Scientist: The target is CheY: MTTKRILIIDDDDGVREIIQMCLEVAGGWEVITACCGSDGLDLAQKAQPDAILLDVMMPEMDGATTFKYLQANPETQHIPTILLTAKAKMSEKQQFIQLGVTGVITKPFEAMDLVNQIRTLLQWTE

The starting nanobody, numbered sequentially, is: QVQLVESGGGLVQPGGSLRLSCAASGFTFSRFLMTWVRQAPGKGPEWIADINSNGRIARDDSTKGRFTISRDNAKNTLYLQMTSLKPEDTALYYCTALRFFEGESREFLEYRGPGTQVTVSS

Modelled complex:
Amino acid sequence: MTTKRILIIDDDDGVREIIQMCLEVAGGWEVITACCGSDGLDLAQKAQPDAILLDVMMPEMDGATTFKYLQANPETQHIPTILLTAKAKMSEKQQFIQLGVTGVITKPFEAMDLVNQIRTLLQWTE
Amino acid sequence: QVQLVESGGGLVQPGGSLRLSCAASGFTFSRFLMTWVRQAPGKGPEWIADINSNGRIARDDSTKGRFTISRDNAKNTLYLQMTSLKPEDTALYYCTALRFFEGESREFLEYRGPGTQVTVSS
């Protein structure tokens, strides 16, 4: 059984480190990280992760734009992507789902809850 | 020479249907993310739907399933099937093509057509 690899794209160093620790310790997954959308696009193609966690609110290239570019690249368009958002209203979450992302996870979150949501959205088993 | 040419617009009564086409040439259509966008006078552009190179669809639910995007890669043509048209659907409808690739040099290829007018009025 091969270990799953998740790419985290989030410009907030503290949030990115917390998410990485949660996924590695509680999830048992391999994690790679990018601090901005453009670096995330490069890593997604080169590292071919099994999934992407993508922050919505980033300077320069926001998460929606980053996702559009992932979908416009035949080498990355197959990678399931989950958006991370502070927007909790159902109408706002539905708008993100309409973009074709695999799912939306609302910040803030508890560590095990994050891992369980990812497993559910991606239909992963340990 | 890259071209995107939309057709199928026109004047239609409320409740009517139209099928828009976007014919592409001068690039490898099958490798591009294709998008329908509309723009009413005095308003900003409004994304309707896109379809990626392997056929995966994303769409804005504000049209409540009345609009269906599709592509025919053998004919290099993008389609938008519109039903139950309303006066508020009156706009210029245009397609875009986008390809992004990370290589030794980053490639952003974005093309946009001139659009076809859809007018819904009684």

Colleague: All structures and binding outcomes here are predicted, not measured.

Scientist: What does R56P do in the nanobody's CDR2?

Colleague: R56 lies against the target's G100 and hydrogen-bonds to its backbone. The candidate is a poorer predicted binder, with no reliable placement on CheY. Proline cannot donate that bond and may also distort the loop.

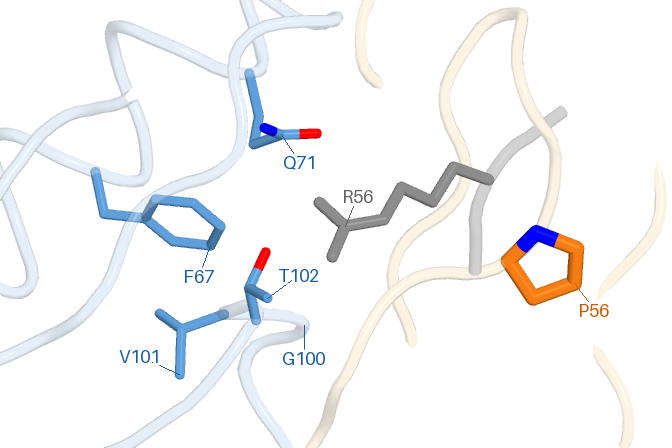
R56P is overlaid on the earlier pose near target Q71 and G100, with the old side chain gray, the new one orange and target residues blue. Each close-up shows one of several predicted models, with close polar atoms joined by dashes; some don't hold up in repeat predictions, and the text doesn't count them.

Scientist: And F100L, in CDR3?

Colleague: F100 nestles among target L41, Y69, A72 and N73, with a backbone-to-backbone hydrogen bond to A72. The predicted effect is negative. No dependable pose emerges, but leucine probably covers this patch less well than an aromatic ring.

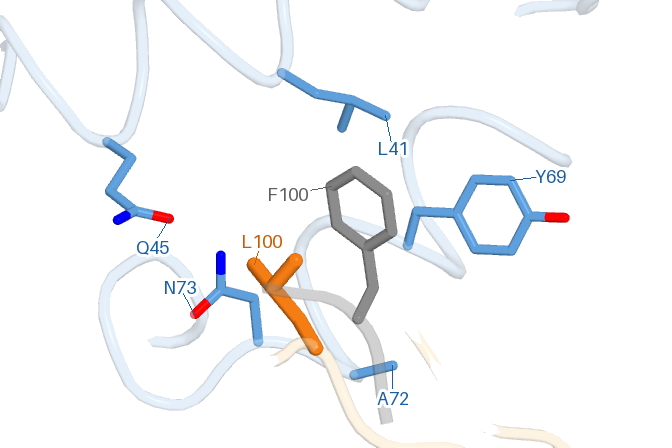
F100L is overlaid on the earlier pose beside target L41, Y69 and A72.

Scientist: What about R56K, at the contact with target G100?

Colleague: The modelled interaction gets weaker, and the binding geometry is uncertain. Lysine keeps the charge, so arginine's reach or its broad hydrogen-bonding group may be what matters.

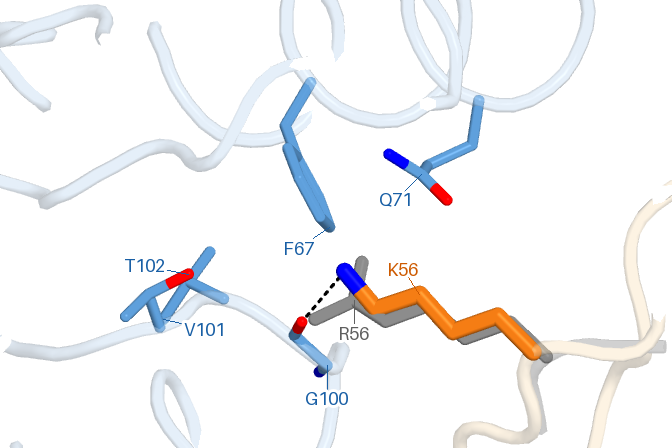
R56K is shown with target Q71, G100 and V101.

Scientist: How does F100Y fare, adding a hydroxyl to the ring against target L41, Y69, A72 and N73?

Colleague: It is a better predicted binder and becomes the working design. Y100 keeps the backbone bond and the packing, except against N73. Elsewhere, binder R106 gains a salt bridge to target D39, while binder E102 loses its backbone bond to target Q45. Tyrosine may preserve the aromatic fit while letting CDR3 settle more favorably.

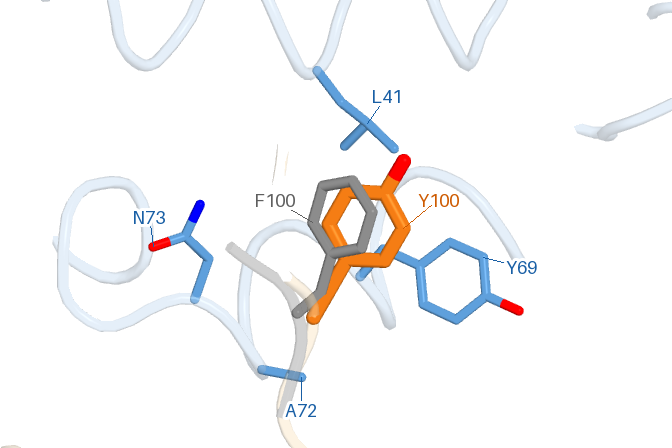
F100Y is shown among target L41, Y69, A72 and N73.

Scientist: What happens with N54H in CDR2?

Colleague: N54 touches and hydrogen-bonds to Q77, in a target loop. The mutation is predicted to destabilize the complex. H54 has only a backbone hydrogen bond to Q77, and binder R31 loses a salt bridge to target E75. The ring probably suits Q77 less well than the small amide.

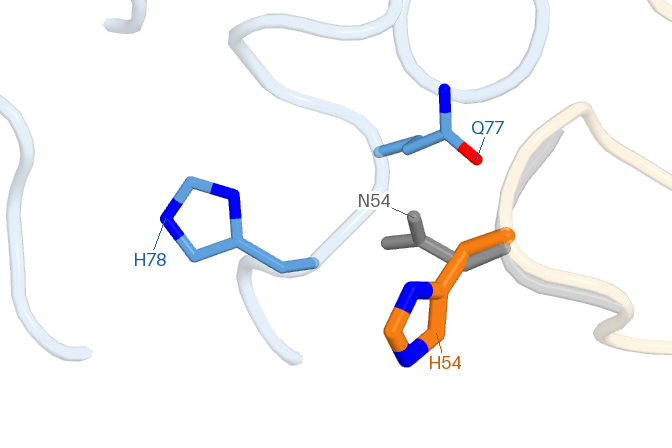
N54H appears beside target Q77 and H78.

Scientist: And F108P, where CDR3 rests on target Y69?

Colleague: That candidate is expected to be a much stronger binder, so the working design now carries F100Y+F108P. P108 still rests on Y69, and the contacts alone don't explain the gain. Proline restricts the backbone and might hold CDR3 in a shape suited to binding.

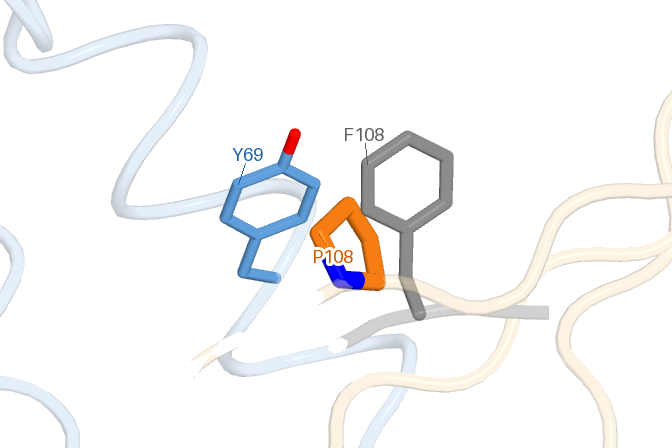
F108P is shown against target Y69.

Scientist: What does S53I do in CDR2?

Colleague: S53 hydrogen-bonds to target Q77 through both backbone and side chain. The modelled interaction gets much weaker, leaving no trustworthy pose. Isoleucine lacks the hydroxyl, and its branched bulk probably crowds this polar contact.

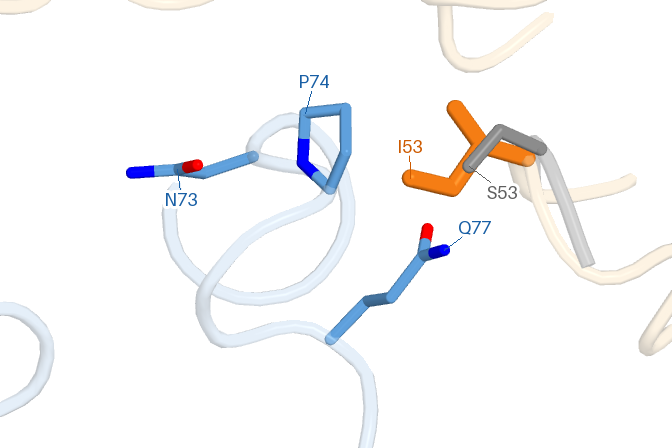
S53I is overlaid on the earlier pose near target P74 and Q77.

Scientist: How about L33D, where CDR1 touches target A72?

Colleague: The predicted effect is strongly negative. The nanobody cannot be placed with confidence, but burying a carboxylate against alanine's methyl group would likely be costly.

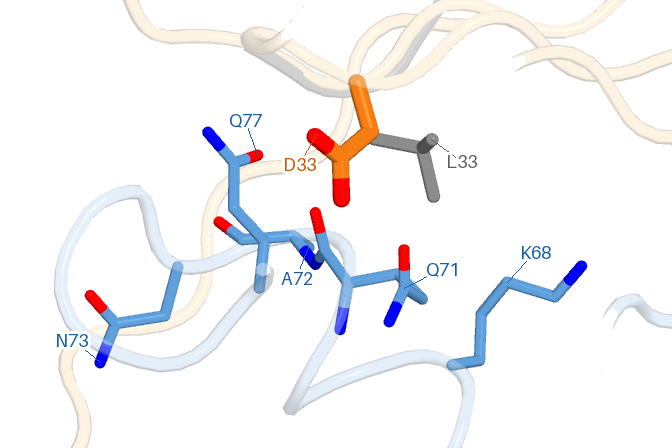
L33D is overlaid on the earlier pose near target K68, Q71 and A72.

Scientist: And R99P in CDR3?

Colleague: R99 only grazes target A72 and P74. The candidate is a far poorer predicted binder, with no convincing pose. Such light contacts hardly explain that; proline may bend the backbone between binder L98 and Y100, which both lie against the target.

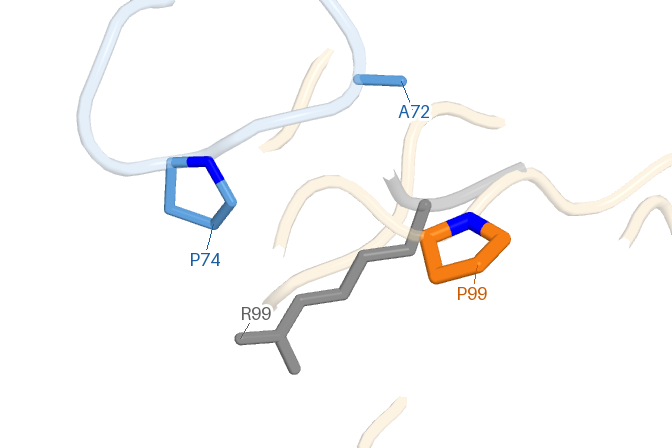
R99P is overlaid on the earlier pose beside target A72 and P74.

Scientist: What if the leucine against target A72 becomes aromatic, with L33Y?

Colleague: That is predicted to destabilize the complex greatly, and the arrangement is again uncertain. Taken with L33D, it suggests a snug, nonpolar space that accepts neither charge nor extra bulk.

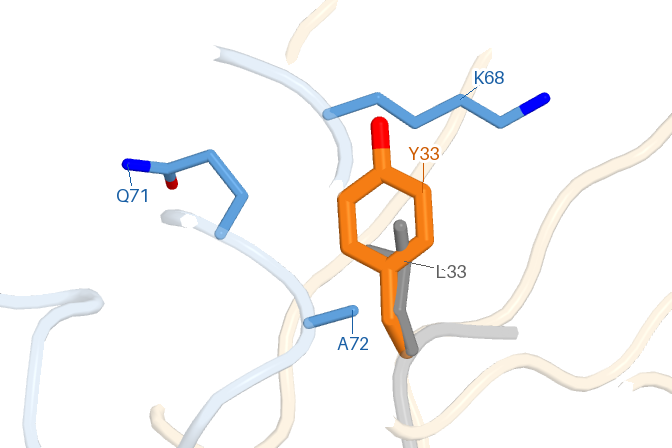
L33Y is shown with target K68, Q71 and A72.

Scientist: What about D50W in CDR2?

Colleague: D50 has no consistent contact with CheY. The candidate is expected to be a much weaker binder. W50 reaches target F67 and Q71, and binder D61 gains contacts with target Q98. However, binder W47 leaves Q98, and target Q77 loses its packing with binder N52 and its bond to the S53 backbone. The large ring seems to make its contacts by displacing its neighbors.

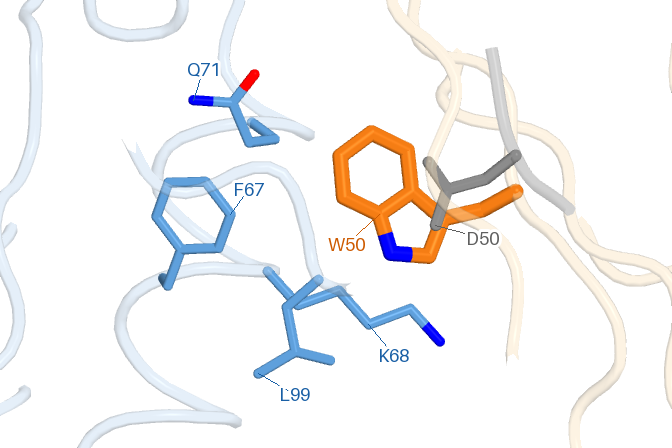
D50W is shown with target F67, K68, Q71 and L99.

Scientist: And D50E, which lengthens that same noncontacting side chain but keeps its charge?

Colleague: The modelled interaction gets far weaker. The pose shifts, E50 just brushes target K107, and binder N52, S53 and N54 each lose a contact with target Q77. Both replacements are larger than aspartate, so this position may need to stay short to keep CDR2 seated.

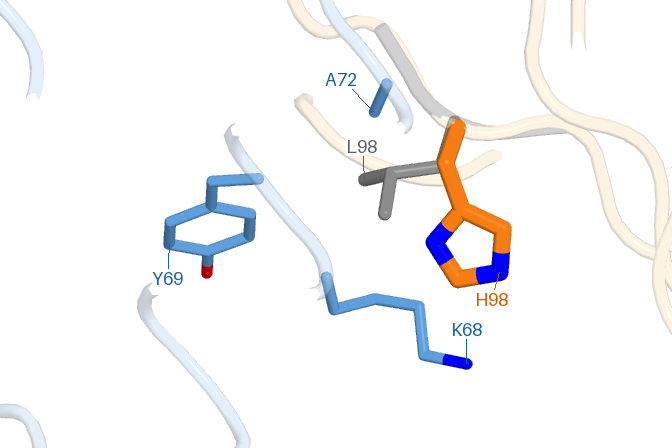
L98H is overlaid on the earlier pose near target K68, Y69 and A72.



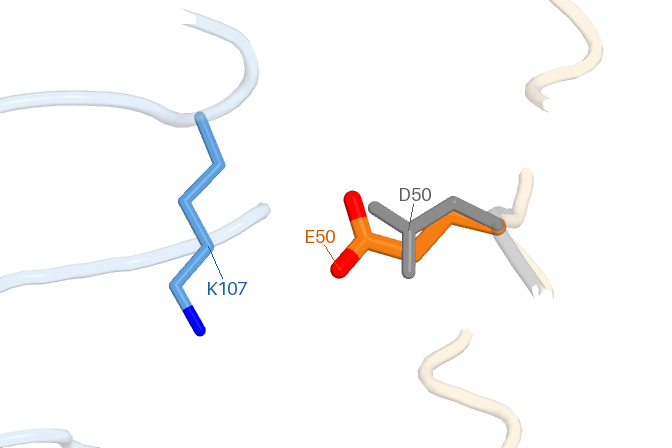
D50E is shown near target K107, with the old binder overlaid on the new pose.

Scientist: Between those two candidates comes L98H, in CDR3 of the same working design. How does it fare?

Colleague: L98 lies along K68, Y69 and A72 on a target helix. The mutation gives a much poorer predicted binder, without a reliable pose. Polar histidine is probably a poor match for the hydrocarbon surface leucine covers.

Scientist: What does N54R do to the amide that touches and hydrogen-bonds to target Q77?

Colleague: Its predicted effect is negative. R54 lies against target Q77 and H78, but the hydrogen bond is gone. As with histidine, a larger side chain apparently cannot replace asparagine's bonding geometry.

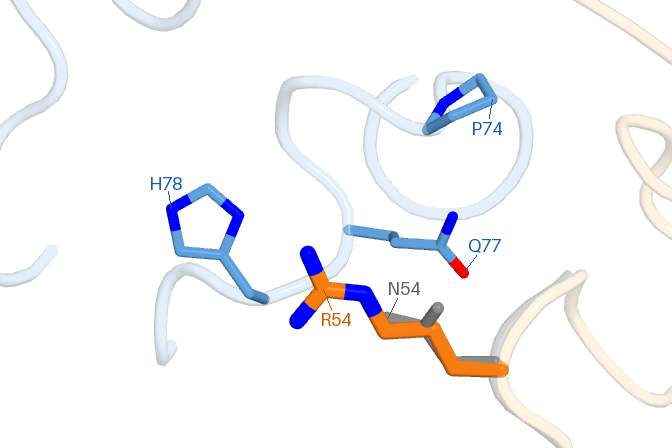
N54R appears beside target P74, Q77 and H78.

Scientist: And E102S in CDR3?

Colleague: E102 touches and hydrogen-bonds to target Q45. The mutation is predicted to stabilize the complex and joins the working design. S102 keeps a hydrogen bond to Q45 and sits against target D42, while binder R59 regains a backbone-to-backbone bond with target Q98. E102 lies close to D42 in the starting design, so relief of charge repulsion is a plausible reason.

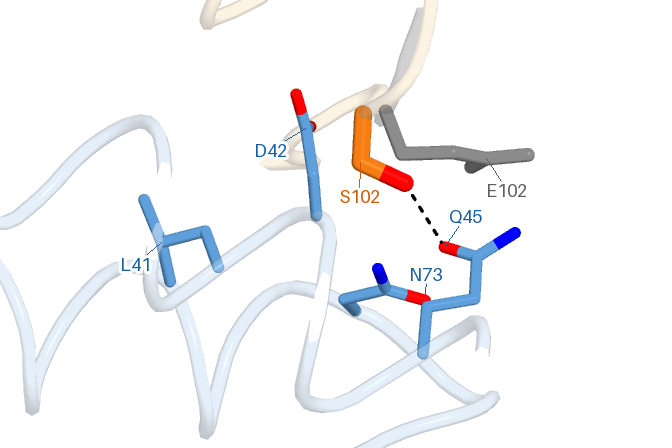
E102S is shown with target L41, D42 and Q45.

Scientist: Which design is best overall?

Colleague: F100Y+F108P+E102S, a far better predicted binder than the start, with a confidently modelled interface: QVQLVESGGGLVQPGGSLRLSCAASGFTFSRFLMTWVRQAPGKGPEWIADINSNGRIARDDSTKGRFTISRDNAKNTLYLQMTSLKPEDTALYYCTALRYFSGESREPLEYRGPGTQVTVSS

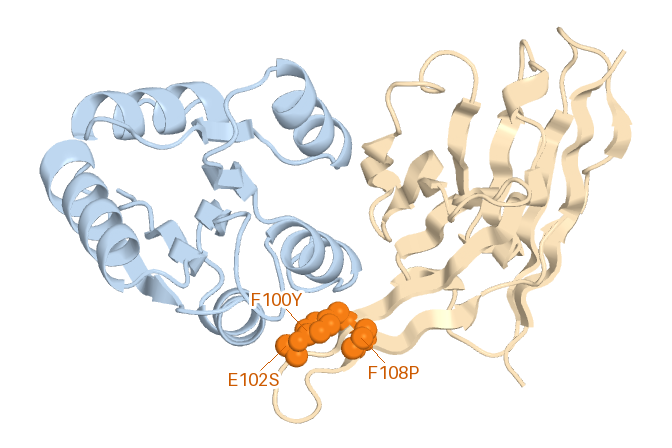
The final complex shows CheY in pale blue and the nanobody in pale orange, with the F100Y+F108P+E102S side chains as orange spheres.

Scientist: So what does CheY want from a binder?

Colleague: The predictions favor nonpolar cover for the target helix around Y69 and A72: leucines at binder positions 33 and 98, an aromatic ring at 100, preferably tyrosine, and proline at 108. Target Q77 suits the small polar side chains of binder N52, S53 and N54. Arginine is preferred at binder position 56, where it hydrogen-bonds to target Q71 in the final model, while binder W47 and A58 through D61 hold target Q98 and L99. Near the target's acidic D39 and D42, the models favor neutral serine at binder position 102, with R106 supplying salt bridges.

On the binder, they disfavor larger residues at 50, 53 and 54, charge or bulk at 33, histidine at 98, and proline at 56 or 99.